Nanobody design against SecB from Micrococcales

The target is the preprotein translocase subunit SecB from Micrococcales, possibly a single domain of it. The site spans a beta strand, the face of a helix and a stretch near the C-terminus. The structures and binding effects described here may be plausible, but all are computed and none is measured.

Target sequence: MLPVVELTEIKVYEITGRRIDDPDAAVEPEQSLDVQARGSENWFETRVKLSVDTSEAQLLADVGAVFTFSEPLKVPQVAAGEFVEKVGVMAVYPFLREHIFTTAGRLGVAPPVLGLLRAGTFTIASDQQDSDR

Starting nanobody: EVQLVESGGGLVQPGGSLRLSCAASDYDTVIFRMGWYRQAPGKGREFVAAIDFRGKTNYADSVKGRFTISRDNSKNTVYLQMNSLRAEDTAVYYCAATESLFSRRLYWGQGTQVTVSS

Co-folded model of the target and the binder:
């Protein structure tokens, strides 16, 4: 039996944008997504940071979705990871998309085209490297 | 911050076995992947094995068939069963973990020495 889980808060940790006016500072367009999670018996948070670099701007949104449980629950790592992948990221992503779009508008630059996310489609990076970034 | 503590290293004869353990101490953070790297004297650190939160494993070619990684999801602990050990397996073995689903940034343990000597 699964506990009742409700999305109770969307926390914005950071929204930033910087216009690029120097053509020598322009970089190739790049998007990156960083997903982390944490929680305790009463709550669980999926936090997603979306960084978007374009020729016109550097944009970032860092947002967490906080879920609360109807009863105290110790979530095993497997279940927590599956929740993040299937539910948590999907709950956050629309807010990230809107923040990036709005920030681009405030800077007077074209909004970037963001890729679609689908539940259950995340792939963990290669295991063959030993570098720490 | 995630803290990783390895154990189980030691001296063993060729053909012998050892089991390494690594426990993560942070109770609030989700750890999406844990694994093992090793570093022999005078060489770079190399990947050995990893296991993700779903239980999917990946191994370096040099250890495939001899080493088995497993994870105790209830305790945030990963194990490396090393069988048919060879002299070239001698190294300091480091536990590694990532708390990010897509990032390859790793947190490292202090290392445990494995010595295979005839």
């Amino acid at each position: 039996m699964l506990p009742v889980v409700e999305l109770t808060e969307i926390k914005v940790y950071e929204i930033t944008g910087r216009r690029i006016d120097d053509p020598d500072a322009a970089v190739e367009p790049e998007q990156s997504l960083d997903v982390q999670a944490r929680g305790s018996e009463n709550w669980f948070e999926t936090r997603v940071k979306l960084s978007v670099d374009t020729s016109e701007a550097q944009l970032l949104a860092d947002v967490g979705a906080v879920f609360t449980f109807s009863e105290p629950l110790k979530v095993p790592q497997v279940a927590a990871g599956e929740f993040v992948e299937k539910v948590g990221v999907m709950a956050v992503y629309p807010f990230l998309r809107e923040h990036i779009f709005t920030t681009a508008g405030r800077l007077g630059v074209a909004p970037p085209v963001l890729g679609l996310l689908r539940a259950g489609t995340f792939t963990i990076a290669s295991d063959q490297q030993d570098s720490d970034r | 911050e995630v803290q990783l503590v390895e154990s189980g290293g030691g001296l063993v004869q060729p053909g012998g076995s050892l089991r390494l353990s690594c426990a993560a101490s942070d109770y609030d953070t989700v750890i999406f992947r844990m694994g093992w790297y090793r570093q022999a004297p005078g060489k770079g650190r190399e990947f050995v094995a990893a296991i993700d939160f779903r239980g999917k494993t990946n191994y370096a070619d040099s250890v495939k068939g001899r080493f088995t990684i497993s994870r105790d999801n209830s305790k945030n602990t990963v194990y490396l069963q090393m069988n048919s050990l060879r002299a070239e397996d001698t190294a300091v073995y480091y536990c590694a973990a990532t708390e990010s689903l897509f990032s390859r940034r790793l947190y490292w343990g202090q290392g445990t020495q494995v010595t295979v000597s005839s």

Numbering runs sequentially along each chain, with no antibody scheme. Swaps are always in the nanobody, and each design is compared with the parent, the best sequence so far.

The first design is p.Phe32Arg + p.Arg33Tyr + p.Phe102Val + p.Leu106Val. In CDR1, Phe32 rests on target Val84 and Arg33 forms a salt bridge with target Asp127. In CDR3, Phe102 covers target Leu33, Val35 and Phe122, while Leu106 grazes target Asp132. The design ranks far lower and has no reliable placement on the target. Removing two aromatic rings from hydrophobic surface may be responsible, though the swaps cannot be separated.

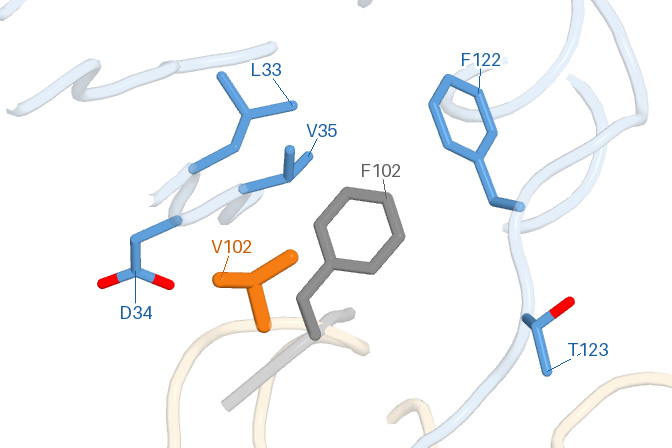
The p.Phe102Val swap, overlaid on the parent's pose near target Leu33, Val35 and Phe122, with the old side chain gray, the new one orange and target residues blue. In every panel, a dashed line is a polar contact in that particular model; some don't hold up in repeat predictions, and the text doesn't count them.

Next comes p.Val30Trp + p.Phe53Thr + p.Leu101Phe + p.Arg105Glu. Val30 and Leu101 pair their backbones with target Ala37 and Val35, and their side chains reach target Phe44 and Phe122, respectively. CDR2's Phe53 lies against target Val78, Gly81 and Ile124, and Arg105 skims target Gln36. Predicted binding is much weaker, with no dependable pose. Larger rings may crowd the strand pairing, and threonine would cover less of the helix.

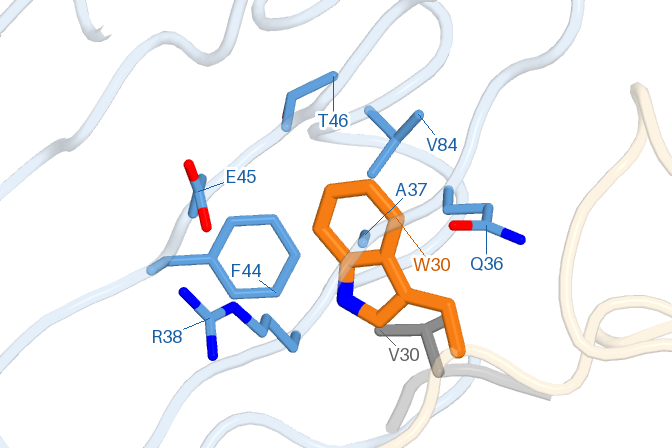
The p.Val30Trp swap, overlaid on the parent's pose near target Ala37 and Phe44.

In p.Glu99Asp + p.Arg104Asn, both swaps fall in CDR3, where Glu99 brushes target Val35 and Gln36 and Arg104 leans on target Ala125. This design outperforms the start in silico and becomes the parent. Asp99 hydrogen-bonds to target Gln36, while Asn104 only grazes target Ser126 and Asp127, and Ser100 loses its bond to the target Val35 backbone. The shorter acid may hold its carboxylate at a better distance from the strand.

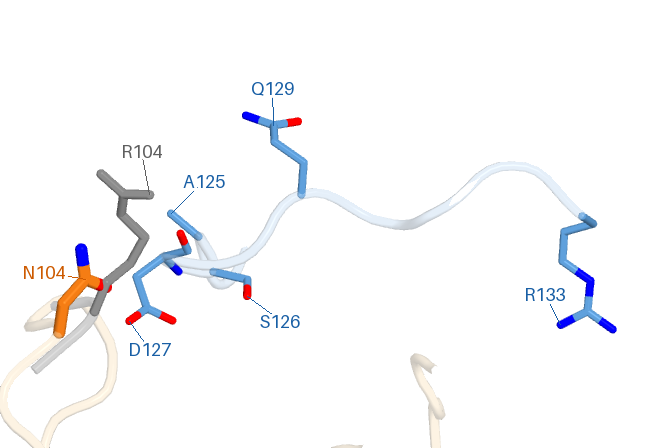
The p.Arg104Asn swap beside target Ala125, Ser126 and Asp127.

The pair p.Asp28Gly + p.Phe32Leu alters CDR1. Asp28 sits against target Gly39, sharing a backbone hydrogen bond, and Phe32 contacts target Val84. The result ranks far lower, and no trustworthy complex emerges. Leucine may fill the space beside the helix less well than a flat ring, or glycine may loosen the loop.

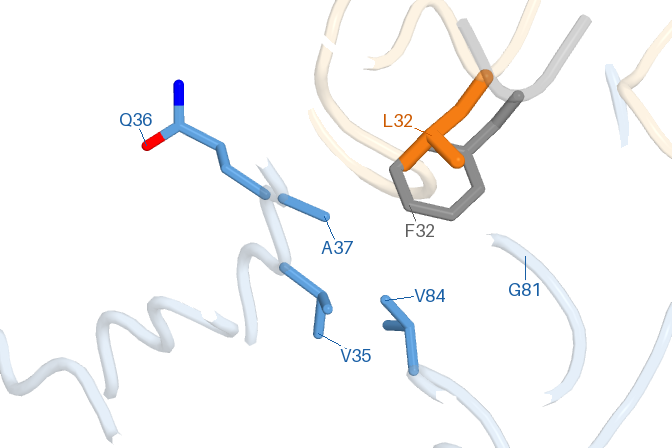
The p.Phe32Leu swap among target Val35, Ala37 and Val84.

Another design combines p.Val30Asn + p.Phe53Val + p.Phe102Ile + p.Ser103Asn. Val30 nestles against target Ala37 and Phe44, Phe53 against the helix and target Ile124, and Phe102 against target Leu33, Val35 and Phe122. Ser103 lightly meets target Asp34. It underperforms badly in silico, leaving the pose uncertain. Hydrophobic contacts in all three loops become smaller or more polar, probably too much change at once.

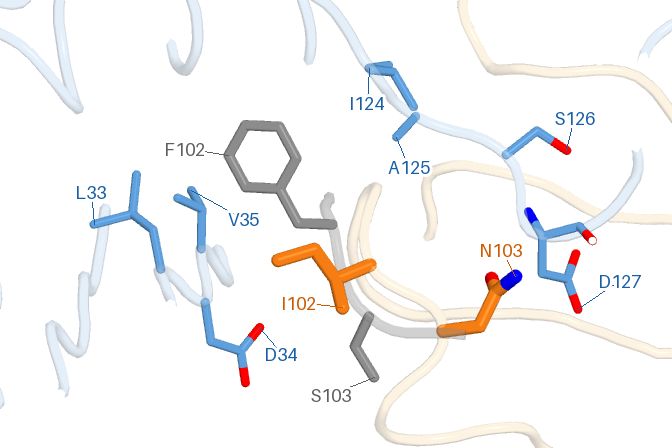
The p.Phe102Ile + p.Ser103Asn swaps, overlaid on the parent's pose near target Leu33, Asp34 and Val35.

With p.Arg33His + p.Phe102Gln, the residues replaced are the arginine paired with target Asp127 and the ring over target Leu33, Val35 and Phe122. Predicted binding is much stronger, making this the parent. The nanobody repositions, and His33 merely brushes target Asp130. Gln102 still contacts target Leu33 and Val35 and adds a hydrogen bond to the latter's backbone. Elsewhere, Asn104 bonds to the target Leu33 backbone, Thr29 to target Gln77, and Arg54 pairs with target Glu82, although Asp99 loses its bond to target Gln36. An amide can satisfy an exposed strand edge as valine and isoleucine side chains cannot, which may explain part of the gain.

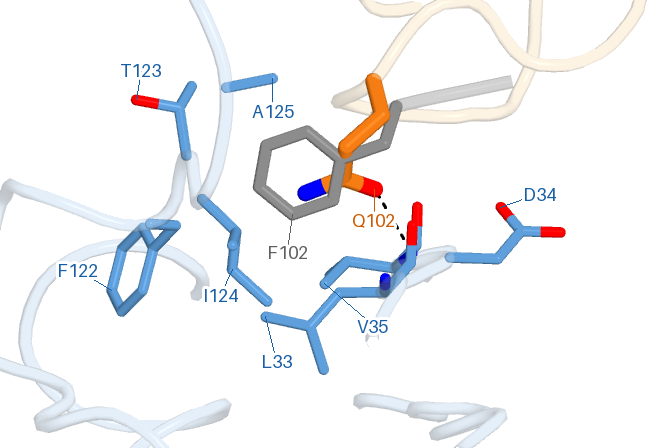
The p.Phe102Gln swap beside target Leu33, Val35 and Phe122.

The design p.His33Arg + p.Asn104Asp replaces a histidine at the fringe of target Asp130 and an asparagine that contacts target Asp34 and bonds to the target Leu33 backbone. It ranks lower. In a rearranged complex, Arg33 lies on target Ile124, Asp104 only skims target Ser126, and Gln102 lets go of target Val35. Aspartate lacks the amide's hydrogen-bond donor and may be repelled by target Asp34.

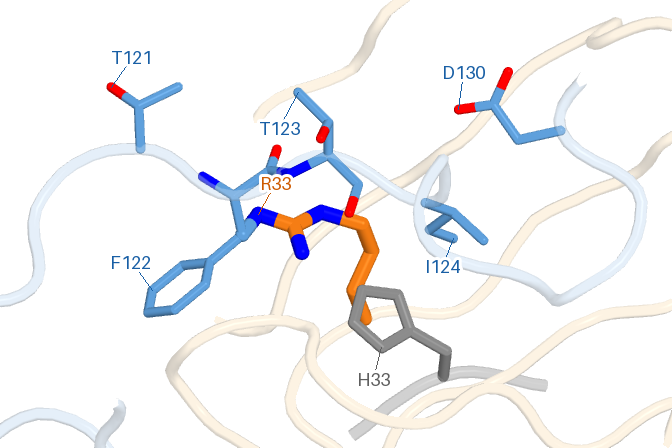
The p.His33Arg swap near target Ile124 and Asp130.

In p.His33Lys + p.Asp99Arg, the outgoing residues make only glancing contacts, His33 with target Asp130 and Asp99 with target Val35 and Gln36. Predicted binding is far weaker. Lys33 gains a salt bridge to target Asp132 and Arg99 bonds to target Gln36, but Asn104 loses its hold on the strand and Thr29 its bond to target Gln77. The new polar contacts seem to come at the expense of how the loops sit.

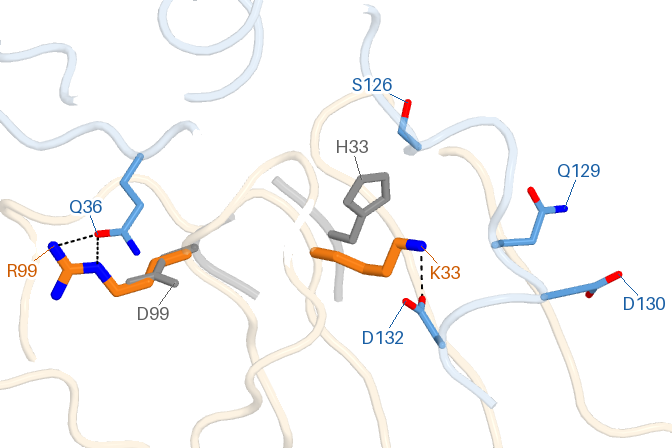
The p.His33Lys + p.Asp99Arg swaps near target Gln36, Asp130 and Asp132.

The swaps p.Asp99Glu + p.Ser100Asn lengthen neighbouring side chains. Asp99 hovers by target Val35 and Gln36, and Ser100 hydrogen-bonds to target Asp34. The design falls far below the parent in rank. Glu99 remains loosely engaged, while Asn100 bonds to the target Val35 backbone and both Gln102 and Asn104 lose their bonds to the strand. Asn100 may be displacing Gln102 from a shared partner.

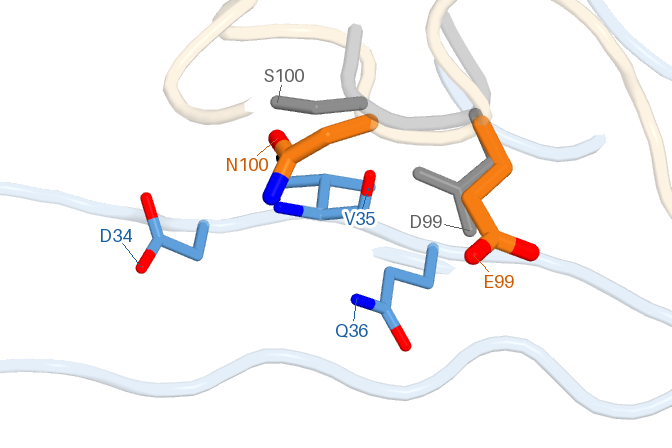
The p.Asp99Glu + p.Ser100Asn swaps along target Asp34, Val35 and Gln36.

Then comes p.Asp28Gly + p.Gly35Glu + p.Thr98Ser + p.Ser103Asn. Asp28 pairs its backbone with target Gly39 and its charge with target Lys74. Gly35 and Thr98 have no lasting target contact, and Ser103 grazes target Asp130. This combination ranks higher and takes over as parent. Gly28 keeps the backbone bond, Glu35 forms a salt bridge with target Arg133, Ser98 stays clear of the target, and Asn103 touches it only lightly. The new ion pair is a plausible contributor, even as Arg54 parts from target Glu82. Since Gly28 is tolerated here, Leu32 looks the likelier cause when the two appeared together.

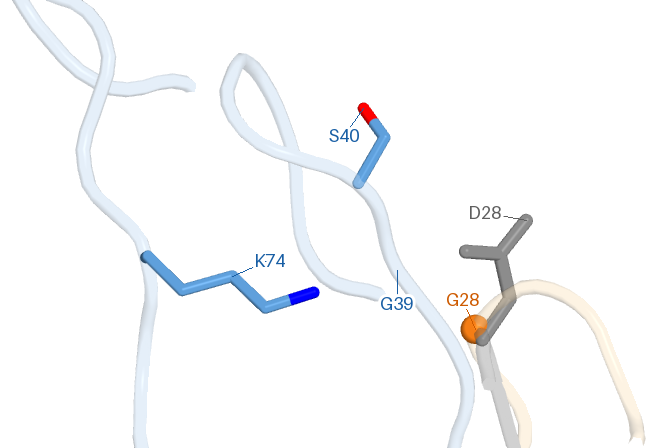
The p.Asp28Gly swap near target Gly39 and Lys74.

In p.His33Tyr + p.Tyr59Gly, His33 starts out skimming target Ile124, Ala125 and Ser126, while Tyr59 has no consistent partner. The rank is essentially unchanged, and the parent stays. Tyr33 lies against target Ala125 and Ser126 and bonds to their backbones, while Phe32 loses contact with target Gln36. That loss, or a more flexible CDR2, may offset the added bonds.

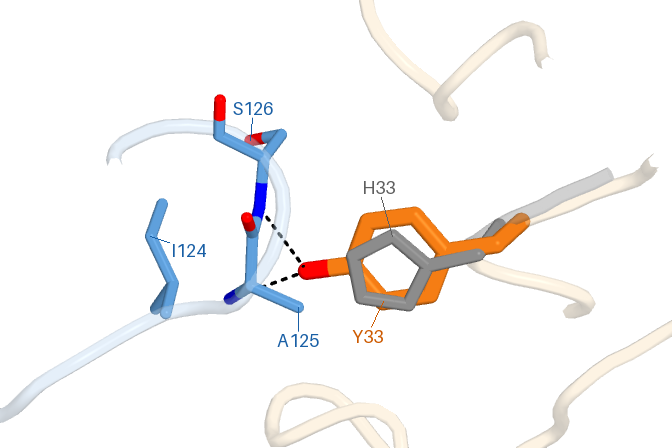
The p.His33Tyr swap beside target Ile124, Ala125 and Ser126.

The next set is p.Arg54Tyr + p.Leu101Ser + p.Asn104Tyr + p.Arg105Tyr. Arg54 engages target Ile124, Ser126 and Asp127. Leu101 fits among target Val35, Phe122 and Ile124, Asn104 meets target Asp34, and Arg105 pairs with that acid and bonds to target Gln36. The design underperforms by a wide margin in silico. The nanobody moves, with Tyr54 bonding to target Glu85, Ser101 and Tyr104 contacting target Asp34, and Tyr105 hardly engaged. The new hydrogen bonds probably cannot replace the arginines' salt bridges and leucine's hydrophobic fit.

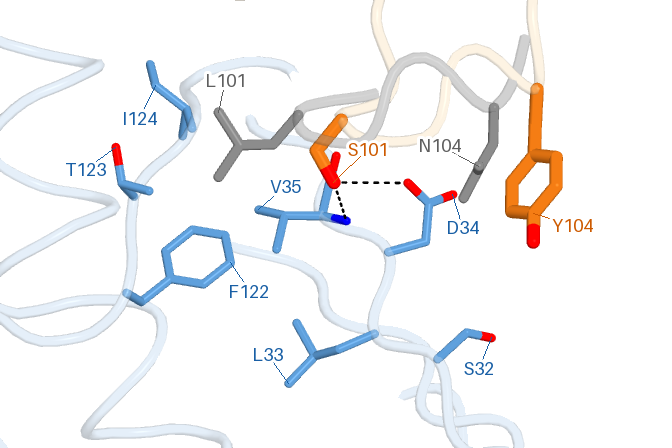
The p.Leu101Ser + p.Asn104Tyr swaps near target Asp34, Val35 and Phe122.

For p.Gly28Gln + p.Arg105Tyr, the existing contacts are Gly28's backbone bond to target Gly39 and Arg105's links to target Asp34 and Gln36. Predicted binding is weaker. Gln28 preserves the backbone bond and adds contact with target Gly39, whereas Tyr105 simply rests on target Asp34. Losing the charge pair is the more likely cost.

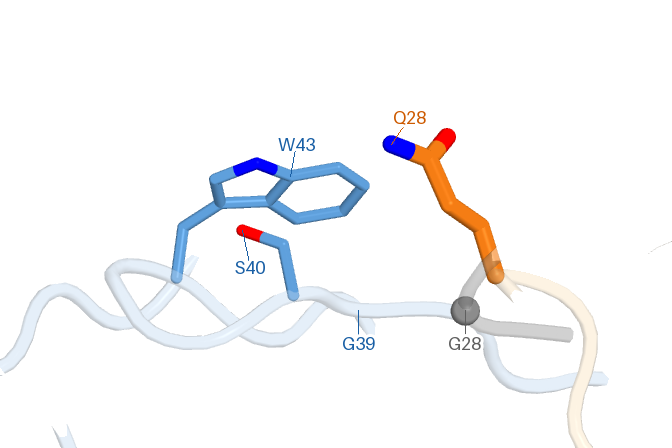
The p.Gly28Gln swap beside target Gly39 and Ser40.

The design p.Ile31Ser + p.Asp99Leu changes a residue whose backbone bonds to target Gln77 and one that brushes target Val35 and Gln36. It ranks much lower. Ser31 loses the bond, and Leu99 is as loosely engaged as aspartate was. These contacts hardly explain so large a drop, so either position may help shape its loop.

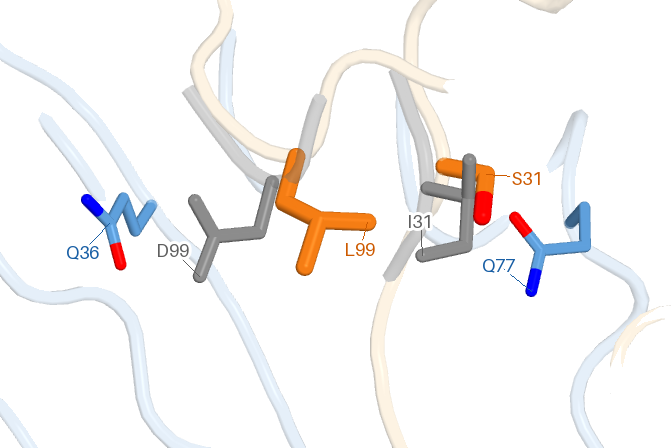
The p.Ile31Ser + p.Asp99Leu swaps with target Gln77 and Gln36.

Another combination is p.Ile31Val + p.Arg54Asn + p.Tyr59Phe + p.Asp99Arg. Ile31 bonds to target Gln77, Arg54 spans target Ile124, Ser126 and Asp127, Tyr59 makes no regular contact, and Asp99 lies near the strand. Predicted binding is far weaker, and the placement is unreliable. Asparagine cannot keep the salt bridge to target Asp127, and Arg99 may again disturb CDR3.

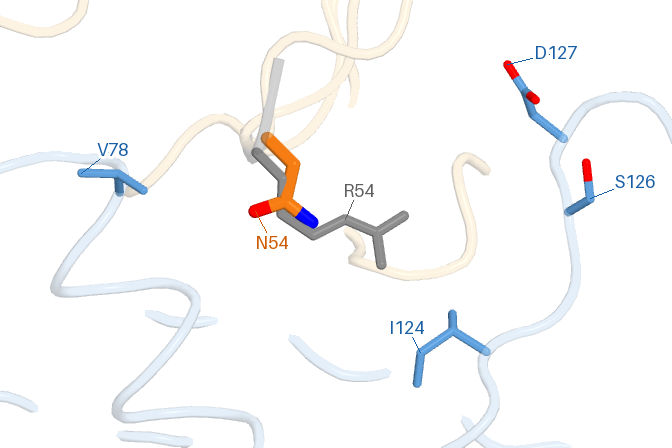
The p.Arg54Asn swap near target Ile124, Ser126 and Asp127.

In p.Phe32Tyr + p.Arg54Tyr, tyrosines replace the ring against target Gln36 and Val84 and the arginine paired with target Asp127. In silico, the design underperforms heavily. Tyr32 only grazes its surroundings, Tyr54 turns to target Glu85, and Gln102 loses its bond to the target Val35 backbone. A hydroxyl may fit poorly between strand and helix, and the lost salt bridge probably adds to the cost.

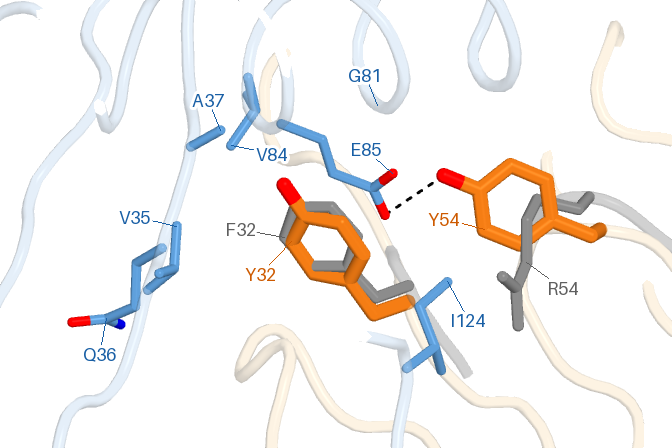
The p.Phe32Tyr + p.Arg54Tyr swaps near target Val84, Glu85 and Ile124.

The design p.Phe32Leu + p.His33Leu + p.Phe53Thr + p.Asn58Tyr replaces the rings on target Val84 and Gly81, respectively Phe32 and Phe53, along with two residues that brush target Ser126. It ranks far lower and yields no credible pose. As with earlier swaps at these phenylalanines, smaller side chains probably leave the helix poorly covered.

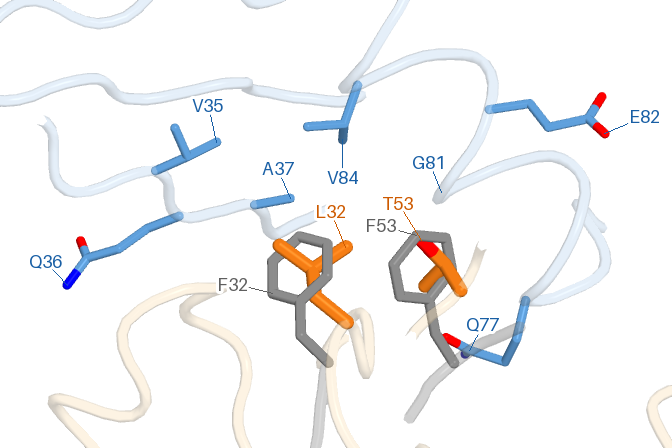
The p.Phe32Leu + p.Phe53Thr swaps near target Gly81 and Val84.

The best design overall is the current parent, p.Asp28Gly + p.Arg33His + p.Gly35Glu + p.Thr98Ser + p.Glu99Asp + p.Phe102Gln + p.Ser103Asn + p.Arg104Asn relative to the start. It ranks far higher than the starting nanobody, and its interface is modelled with confidence.

Final nanobody: EVQLVESGGGLVQPGGSLRLSCAASDYGTVIFHMEWYRQAPGKGREFVAAIDFRGKTNYADSVKGRFTISRDNSKNTVYLQMNSLRAEDTAVYYCAASDSLQNNRLYWGQGTQVTVSS

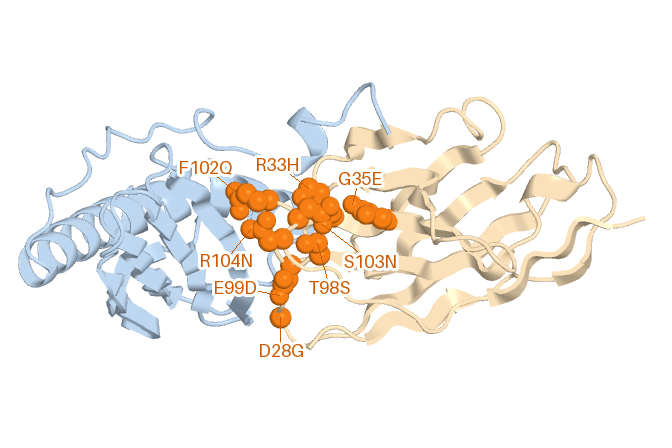
The final complex, with the target pale blue, the nanobody pale orange and side chains that differ from the start as orange spheres.

The predictions favor a binder that pairs its backbone with the target strand, through Gly28, Val30 and Leu101 against target Gly39, Ala37 and Val35. They favor hydrophobic side chains of valine and leucine size at binder positions 30 and 101, and phenylalanines at 32 and 53 against the helix. Along the strand, they favor small polar residues at 99 and 100 and amides at 102 and 104, with Gln102 bonding to the target backbone. Around this core, binder Arg54, Arg105 and Glu35 complement target Asp127, Asp34 and Arg133, while position 33 appears to accept histidine or tyrosine.

The predictions disfavor replacing the phenylalanines at binder positions 32 and 53, removing the arginines at 54 and 105, enlarging Asp99 or shrinking Ile31. Every swap was made alongside others, so these preferences are inferred from combinations.